A binder for this site on an acylphosphatase from Alphaproteobacteria faced an awkward chemical problem. The surface was largely β-sheet, with hydrophobic side chains interspersed among arginines and acidic residues. Covering the oily patches risked burying charges without partners.

Target sequence: MKAIDVRVTGRVQGVSFRHWTKEEAERRGLVGWVRNSRDGSVLAHFEGPKDRLDEMKSALGQGPSAASVVEVIAVCAGTVGLEKFEVR

The starting design, a 91-residue helical minibinder: SNMIKKLIKEVQKLIDAVDKVIKAEKAKGPNYRDPEAEKKAKEAARKYLKKLIKKGVALKYAKKALKEIDSLSALQLFMKLQDILNELEEQ

Folding the sequences together gives this model.
Amino acid sequence: MKAIDVRVTGRVQGVSFRHWTKEEAERRGLVGWVRNSRDGSVLAHFEGPKDRLDEMKSALGQGPSAASVVEVIAVCAGTVGLEKFEVR
Amino acid sequence: SNMIKKLIKEVQKLIDAVDKVIKAEKAKGPNYRDPEAEKKAKEAARKYLKKLIKKGVALKYAKKALKEIDSLSALQLFMKLQDILNELEEQ
């Protein structure tokens, strides 16, 4: 089990990005959370197998159809032992 | 309160400085880290966190961030400072 912290920039708020992120994470069996940041970016934490985290990073680069993703920044993080994926 | 407003302005300056580190690291590559820039941002953040603790403001967030600060990436520091900003704005 691995973890990453992620920042997504672009037109990513007000476009159902957090709901889409939850669905994509759950489809891959990932736990964690996603939230809006005051600077207009979306912040997230994902925990799961490395290959699923890599898939999730790729999916975030695409985003939902209403979004325009400019950049995804991901860094390795420690696992917290979360049990579900939450929108915060 | 004037104290909380000043603390909000200070943490926003720290957030902006850390954001510059994040952007500069990203511009050089997805795995690039600049330990000197990160160290300077952490030194400034550490002083601020100690100030919060001394004033008894946002204690839970300040203590946790200070405990973890040496291990944080620039992005993780950014996230911690955002949590503190949110807490201050709820005062």
């Amino acid at each position: 089990m691995k973890a990453i912290d992620v920042r997504v920039t672009g037109r990513v708020q007000g476009v159902s990005f957090r709901h889409w992120t939850k669905e994509e994470a759950e489809r891959r069996g990932l736990v964690g959370w996603v939230r809006n940041s005051r600077d207009g970016s979306v912040l997230a934490h994902f925990e799961g197998p490395k290959d699923r985290l890599d898939e999730m990073k790729s999916a975030l680069g695409q985003g939902p159809s209403a979004a325009s993703v400019v950049e995804v920044i991901a860094v390795c993080a420690g696992t917290v032992g979360l049990e579900k994926f939450e929108v915060r | 309160s004037n104290m909380i407003k000043k603390l909000i302005k200070e943490v926003q300056k720290l957030i902006d400085a850390v954001d510059k580190v994040i952007k500069a690291e990203k511009a050089k590559g997805p795995n690039y880290r600049d330990p000197e820039a990160e160290k300077k941002a952490k030194e400034a953040a550490r002083k601020y966190l100690k100030k919060l603790i001394k004033k008894g403001v946002a204690l839970k967030y300040a203590k946790k961030a200070l405990k973890e600060i040496d291990s944080l990436s620039a992005l993780q520091l950014f996230m911690k400072l955002q949590d503190i900003l949110n807490e201050l704005e709820e005062q």

Binding was never measured, and every structure and outcome here is a computational prediction. Each candidate carried mutations in the binder and was compared with the incumbent, the best design up to that point.

## Candidate 1: E89I

With E89I, in helix 4, predicted binding was stronger. Glu89 had formed a salt bridge with Arg38 in a target loop, whereas Ile89 packed against that arginine. An exposed ion pair may have been worth less here than covering the arginine's hydrocarbon stem. This candidate became the incumbent.

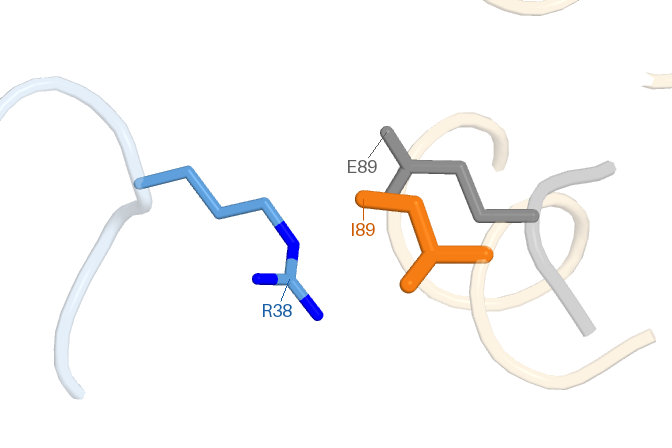
E89I beside the target's Arg38, with the old side chain gray, the new one orange and target residues blue. Dashes in these pictures mark polar contacts in a single prediction; some don't hold up in repeat predictions, and the text doesn't count them.

## Candidate 2: Q82K, D83W, I89F

Combining Q82K, D83W and I89F in helix 4 made predicted affinity fall sharply. Gln82 had hydrogen-bonded to the target's Ser37, Asp83 had paired with its Arg35, and Ile89 had touched its Arg38. No reliable binding arrangement emerged. Added positive charge and bulk near arginines were plausible, but inseparable, causes.

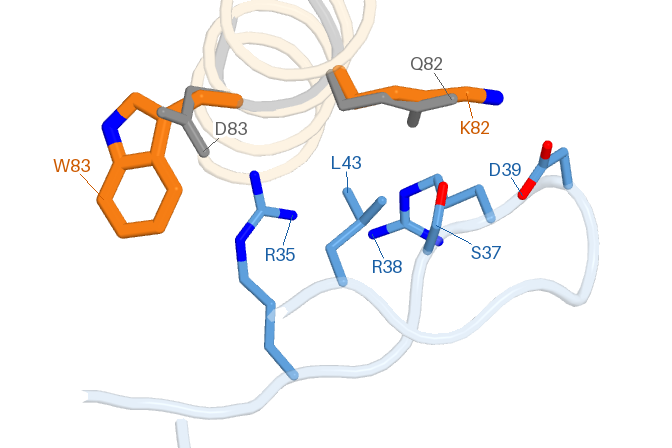
D83W and Q82K laid onto the incumbent's pose, near the target's Arg35, Ser37 and Arg38.

## Candidate 3: D19G, L75Y, F78L

The candidate with D19G, L75Y and F78L ranked far lower and could not be placed confidently. Asp19, in helix 1, had formed a salt bridge with the target's Arg7. In helix 4, Leu75 had rested on the target's Val6, Arg7, Ile73 and Val75, and Phe78 on its Arg7 and Leu43. Reshaping both hydrophobic residues while removing the acid may have spoiled the fit.

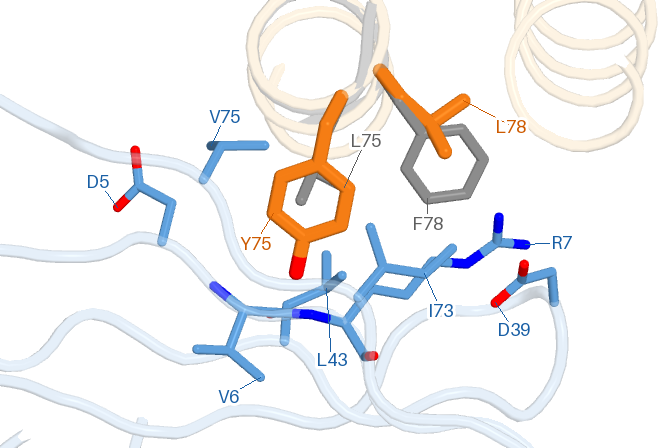
L75Y and F78L on the incumbent's pose, with the target's Arg7, Leu43, Ile73 and Val75.

## Candidate 4: L85F

L85F alone was expected to hurt binding. Both leucine and phenylalanine packed from helix 4 against the target's Arg38, so the contacts did not explain the loss.

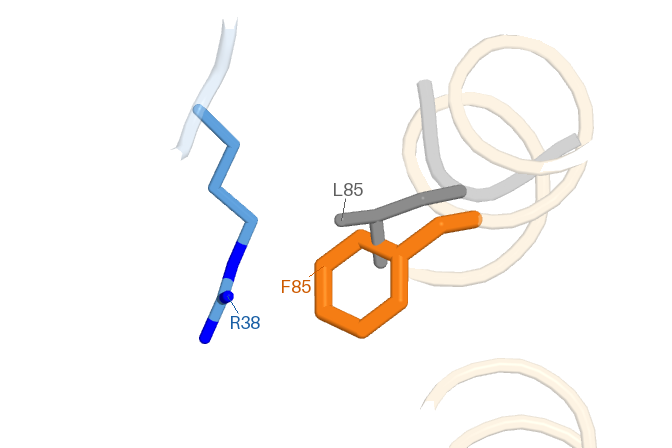
L85F next to the target's Arg38.

## Candidate 5: D19N, F78M, Q82Y

Predicted binding was much weaker with D19N, F78M and Q82Y, and the binder's placement became uncertain. The mutations neutralized the partner of the target's Arg7, removed the ring covering its Leu43, and put a bulky group where Gln82 had met its Ser37. None could be blamed individually.

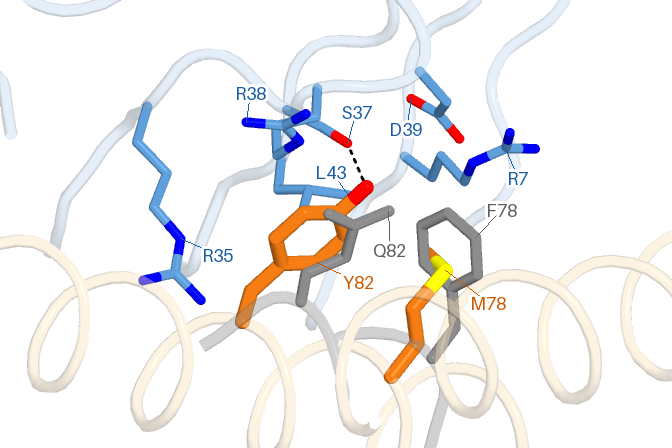
Q82Y and F78M near the target's Arg7, Ser37 and Leu43.

## Candidate 6: E90R

E90R left the ranking essentially unchanged. Neither side chain, at the end of helix 4, held a steady target contact, which probably explained why reversing the charge mattered little. The binder's Met79 gained packing on the target's Trp33, but the incumbent stayed.

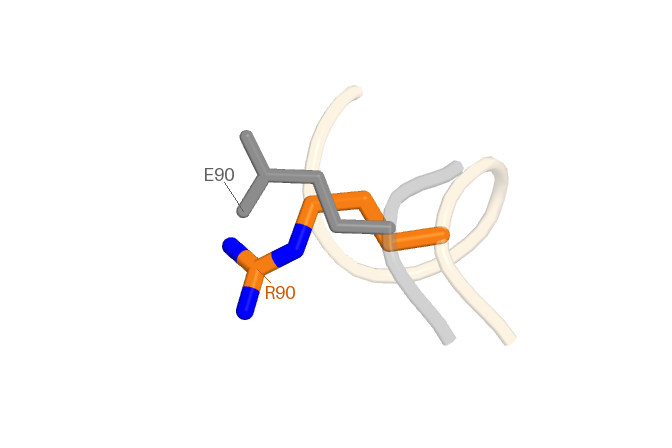
E90R, with no target residue close enough to draw.

## Candidate 7: L75E, F78Y, Q82N

Together, L75E, F78Y and Q82N were far inferior by the score, yielding no trustworthy complex. They put a charge on the target's hydrophobic patch around Ile73, added a hydroxyl near its Leu43, and shortened the partner of its Ser37. The cost of stripping water from glutamate was one possible cause.

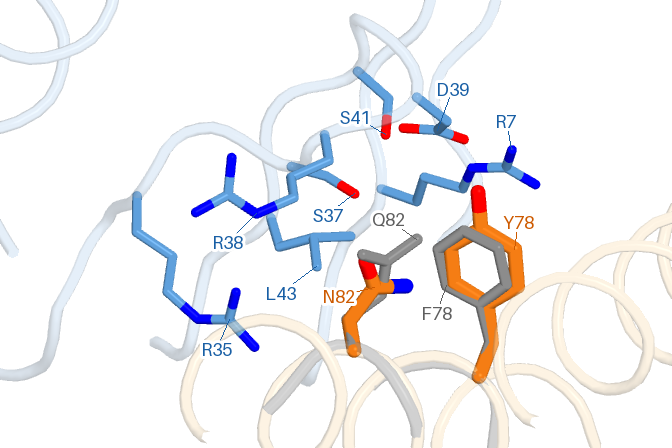
F78Y and Q82N on the incumbent's pose, near the target's Arg7, Ser37 and Leu43.

## Candidate 8: M79W, D83E, N86I

Predicted affinity dropped steeply with M79W, D83E and N86I, all in helix 4. Met79 had packed on the target's Asp5 and Leu43, Asp83 had paired with its Arg35, and Asn86 had hydrogen-bonded to its Arg38. The new contacts were unresolved, though tryptophan may have crowded the sheet and isoleucine's side chain could not hydrogen-bond.

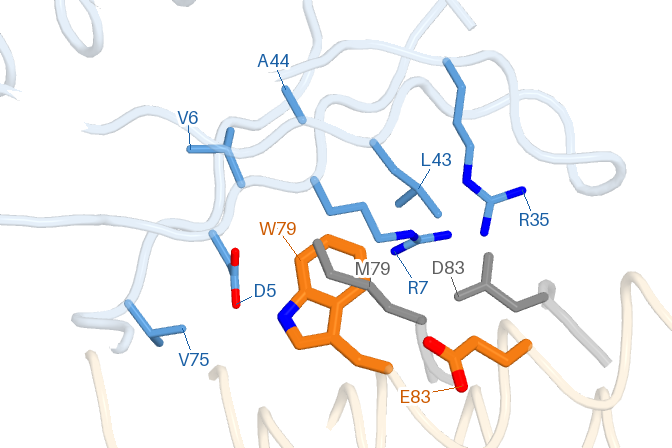
M79W and D83E by the target's Asp5, Arg35 and Leu43.

## Candidate 9: K26L, L75K, L85F

K26L, L75K and L85F ranked far below the incumbent, without a dependable docking position. Lys26, in helix 1, had lain against the target's Glu71. L85F had already been unfavorable alone, and lysine at 75 would have brought positive charge to a hydrophobic patch beside the target's Arg7.

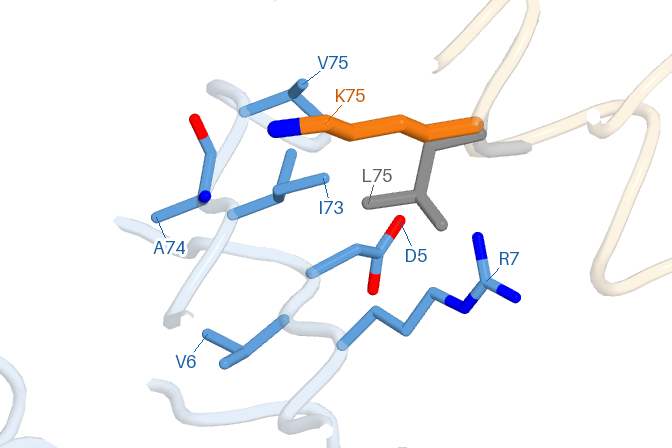
L75K on the incumbent's pose, near the target's Val6, Arg7, Ile73 and Val75.

## Candidate 10: Q12Y

Q12Y made no appreciable difference to predicted binding and was not kept. Neither glutamine nor tyrosine at this helix 1 position engaged the target steadily.

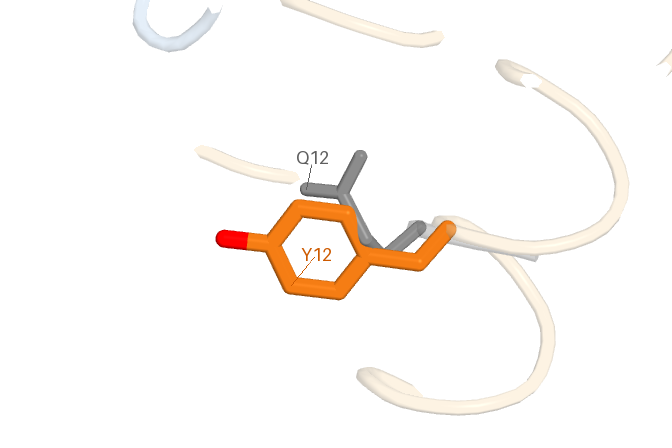
Q12Y, with no target residue within drawing range.

## Candidate 11: M79F, L85Y, I89F

Introducing M79F, L85Y and I89F was expected to hurt greatly, and no convincing complex was found. Rigid rings replaced the methionine on the target's Asp5 and Leu43 and the aliphatic residues against its Arg38. They may have been too bulky for that arrangement.

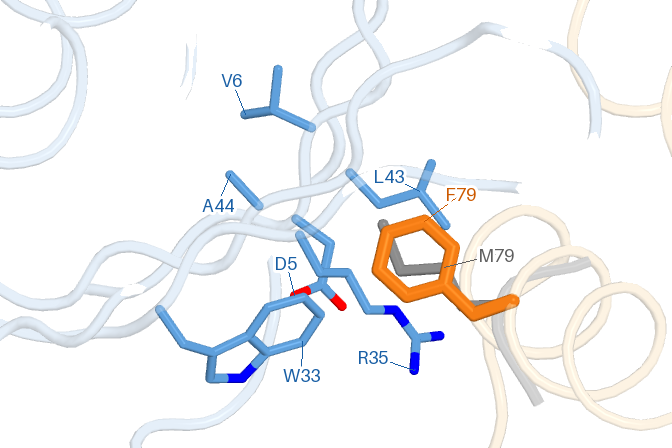
M79F near the target's Asp5, Trp33 and Leu43.

## Candidate 12: Q12Y, L75M, D83H

With Q12Y, L75M and D83H, predicted affinity rose greatly, and the binder shifted on the target. His83 gave up the aspartate's salt bridge with the target's Arg35, instead hydrogen-bonding to its Asp5 and packing on its Trp33 and His45. A polar ring seemed well suited to those acidic and aromatic neighbors. Met75 retained the leucine's contacts except with the target's Val6.

The target's Arg38 left the binder's Leu85 and Ile89 to meet Tyr12 and Asp16. The binder's Lys26 now formed a salt bridge with the target's Glu71, and its Lys60, in helix 3, hydrogen-bonded to the target's Val80 backbone. Q12Y alone had been neutral, so the gain presumably required at least one of the other mutations. All three entered the new incumbent.

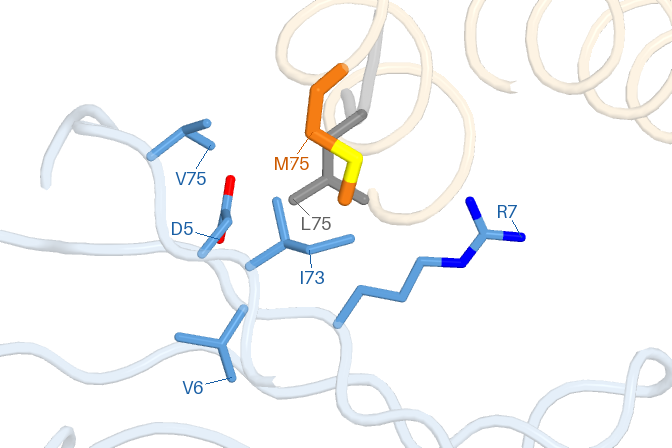
L75M against the target's Arg7, Ile73 and Val75.

## Candidate 13: D16A, N86A, E90D

D16A, N86A and E90D gave much weaker predicted binding. Ala16 lost the salt bridge with the target's Arg38. Asn86 had packed on the target's Trp33 and hydrogen-bonded to its Arg35, whereas alanine merely grazed its Arg88. Asp90 paired with that Arg88 but approached the target's like-charged Glu86. The losses apparently outweighed the new ion pair.

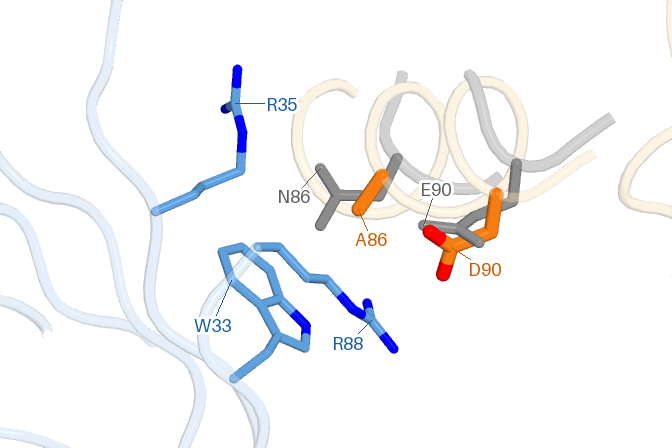
N86A and E90D near the target's Trp33, Arg35 and Arg88.

## Candidate 14: D19N, Q82N, I89E

The combination D19N, Q82N and I89E was superior by the score and became the incumbent. Asp19 had paired with the target's Arg7 but sat near its Asp39. Neutral Asn19 hydrogen-bonded to both, plausibly easing repulsion. Asn82 still packed on the target's Leu43 but lost the glutamine's hydrogen bond to its Arg35. That arginine gained a salt bridge with Glu89, where isoleucine had been idle since the shift.

Both asparagines had appeared in unfavorable combinations, and Glu89 reversed the first mutation. A residue's value evidently could depend on its companions and the pose.

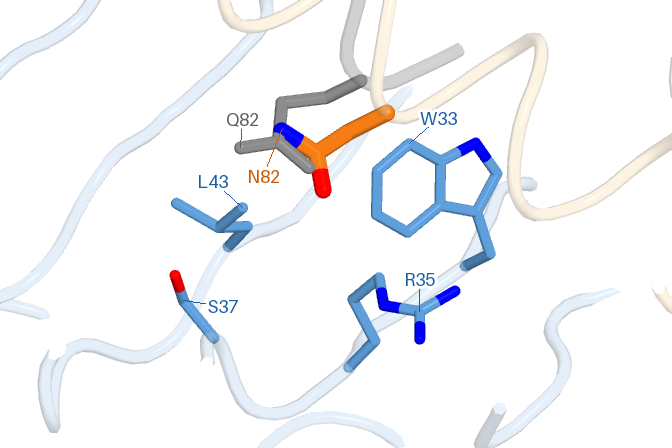
Q82N among the target's Trp33, Arg35, Ser37 and Leu43.

## Candidate 15: K64E

Predicted affinity held roughly level with K64E, which was not adopted. Lys64, in helix 3, had only brushed the target's Gly78 and Thr79, and glutamate made no lasting contact.

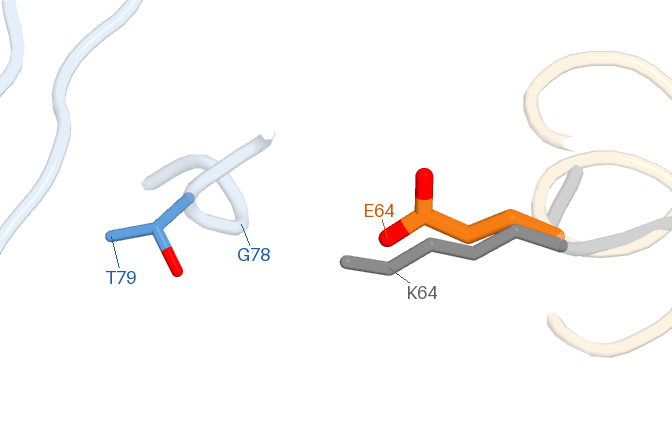
K64E near the target's Gly78 and Thr79.

## Candidate 16: K26E, Y61F, M75S

K26E, Y61F and M75S ranked much lower. Glu26 lost the salt bridge with the target's Glu71, while Phe61, in helix 3, packed on its Val80 as tyrosine had. Ser75 hydrogen-bonded to the target's Arg7 but gave up methionine's packing on that residue and its Val75. The binder's Asn19 also lost its hydrogen bonds. Charge reversal and lost packing were the likeliest explanations.

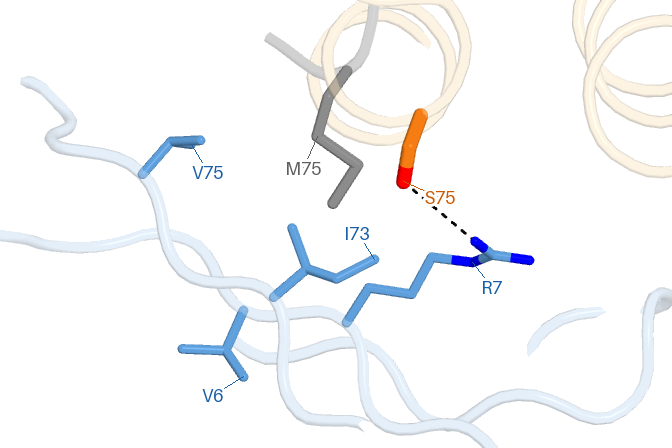
M75S beside the target's Arg7, Ile73 and Val75.

## What the target wants

Candidate 14 was the best overall, ranking far above the start with a confidently predicted interface. Its net mutations were Q12Y, D19N, L75M, Q82N and D83H.

Final sequence: SNMIKKLIKEVYKLIDAVNKVIKAEKAKGPNYRDPEAEKKAKEAARKYLKKLIKKGVALKYAKKALKEIDSLSAMQLFMKLNHILNELEEQ

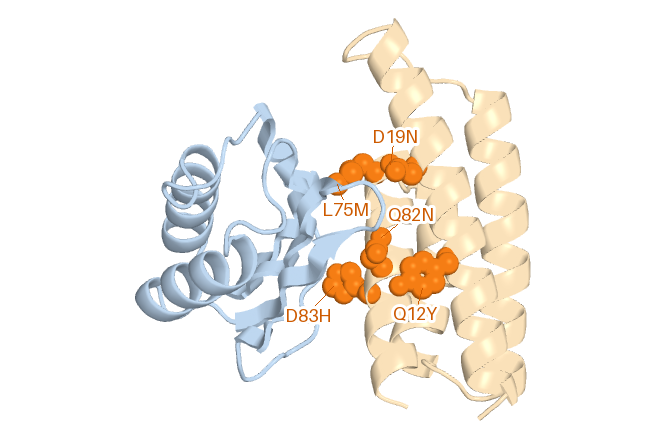
The final complex, with the target pale blue, the binder pale orange and side chains differing from the start as orange spheres.

The predictions favored a hydrophobic center on binder helix 4, with Met75, Phe78 and Met79 covering the target's Val75, Leu43 and Arg7. Beside it they favored a polar ring at 83 for the target's Asp5, Trp33 and His45, with small amides at 82 and 86.

Around the rim, they favored matched partners: the binder's Tyr12 and Asp16 for Arg38, Glu89 for Arg35, Lys26 for Glu71, and neutral Asn19 between Arg7 and Asp39. The binder's Lys60 and Tyr61 held the target's Val80 loop.

Choices to avoid were charged or polar residues at 75, aromatics at 79 or 85, and removal of the rim's ion pairs. Of these, only L85F was tested alone, and before the pose shifted, so the other warnings remained inferences from combinations.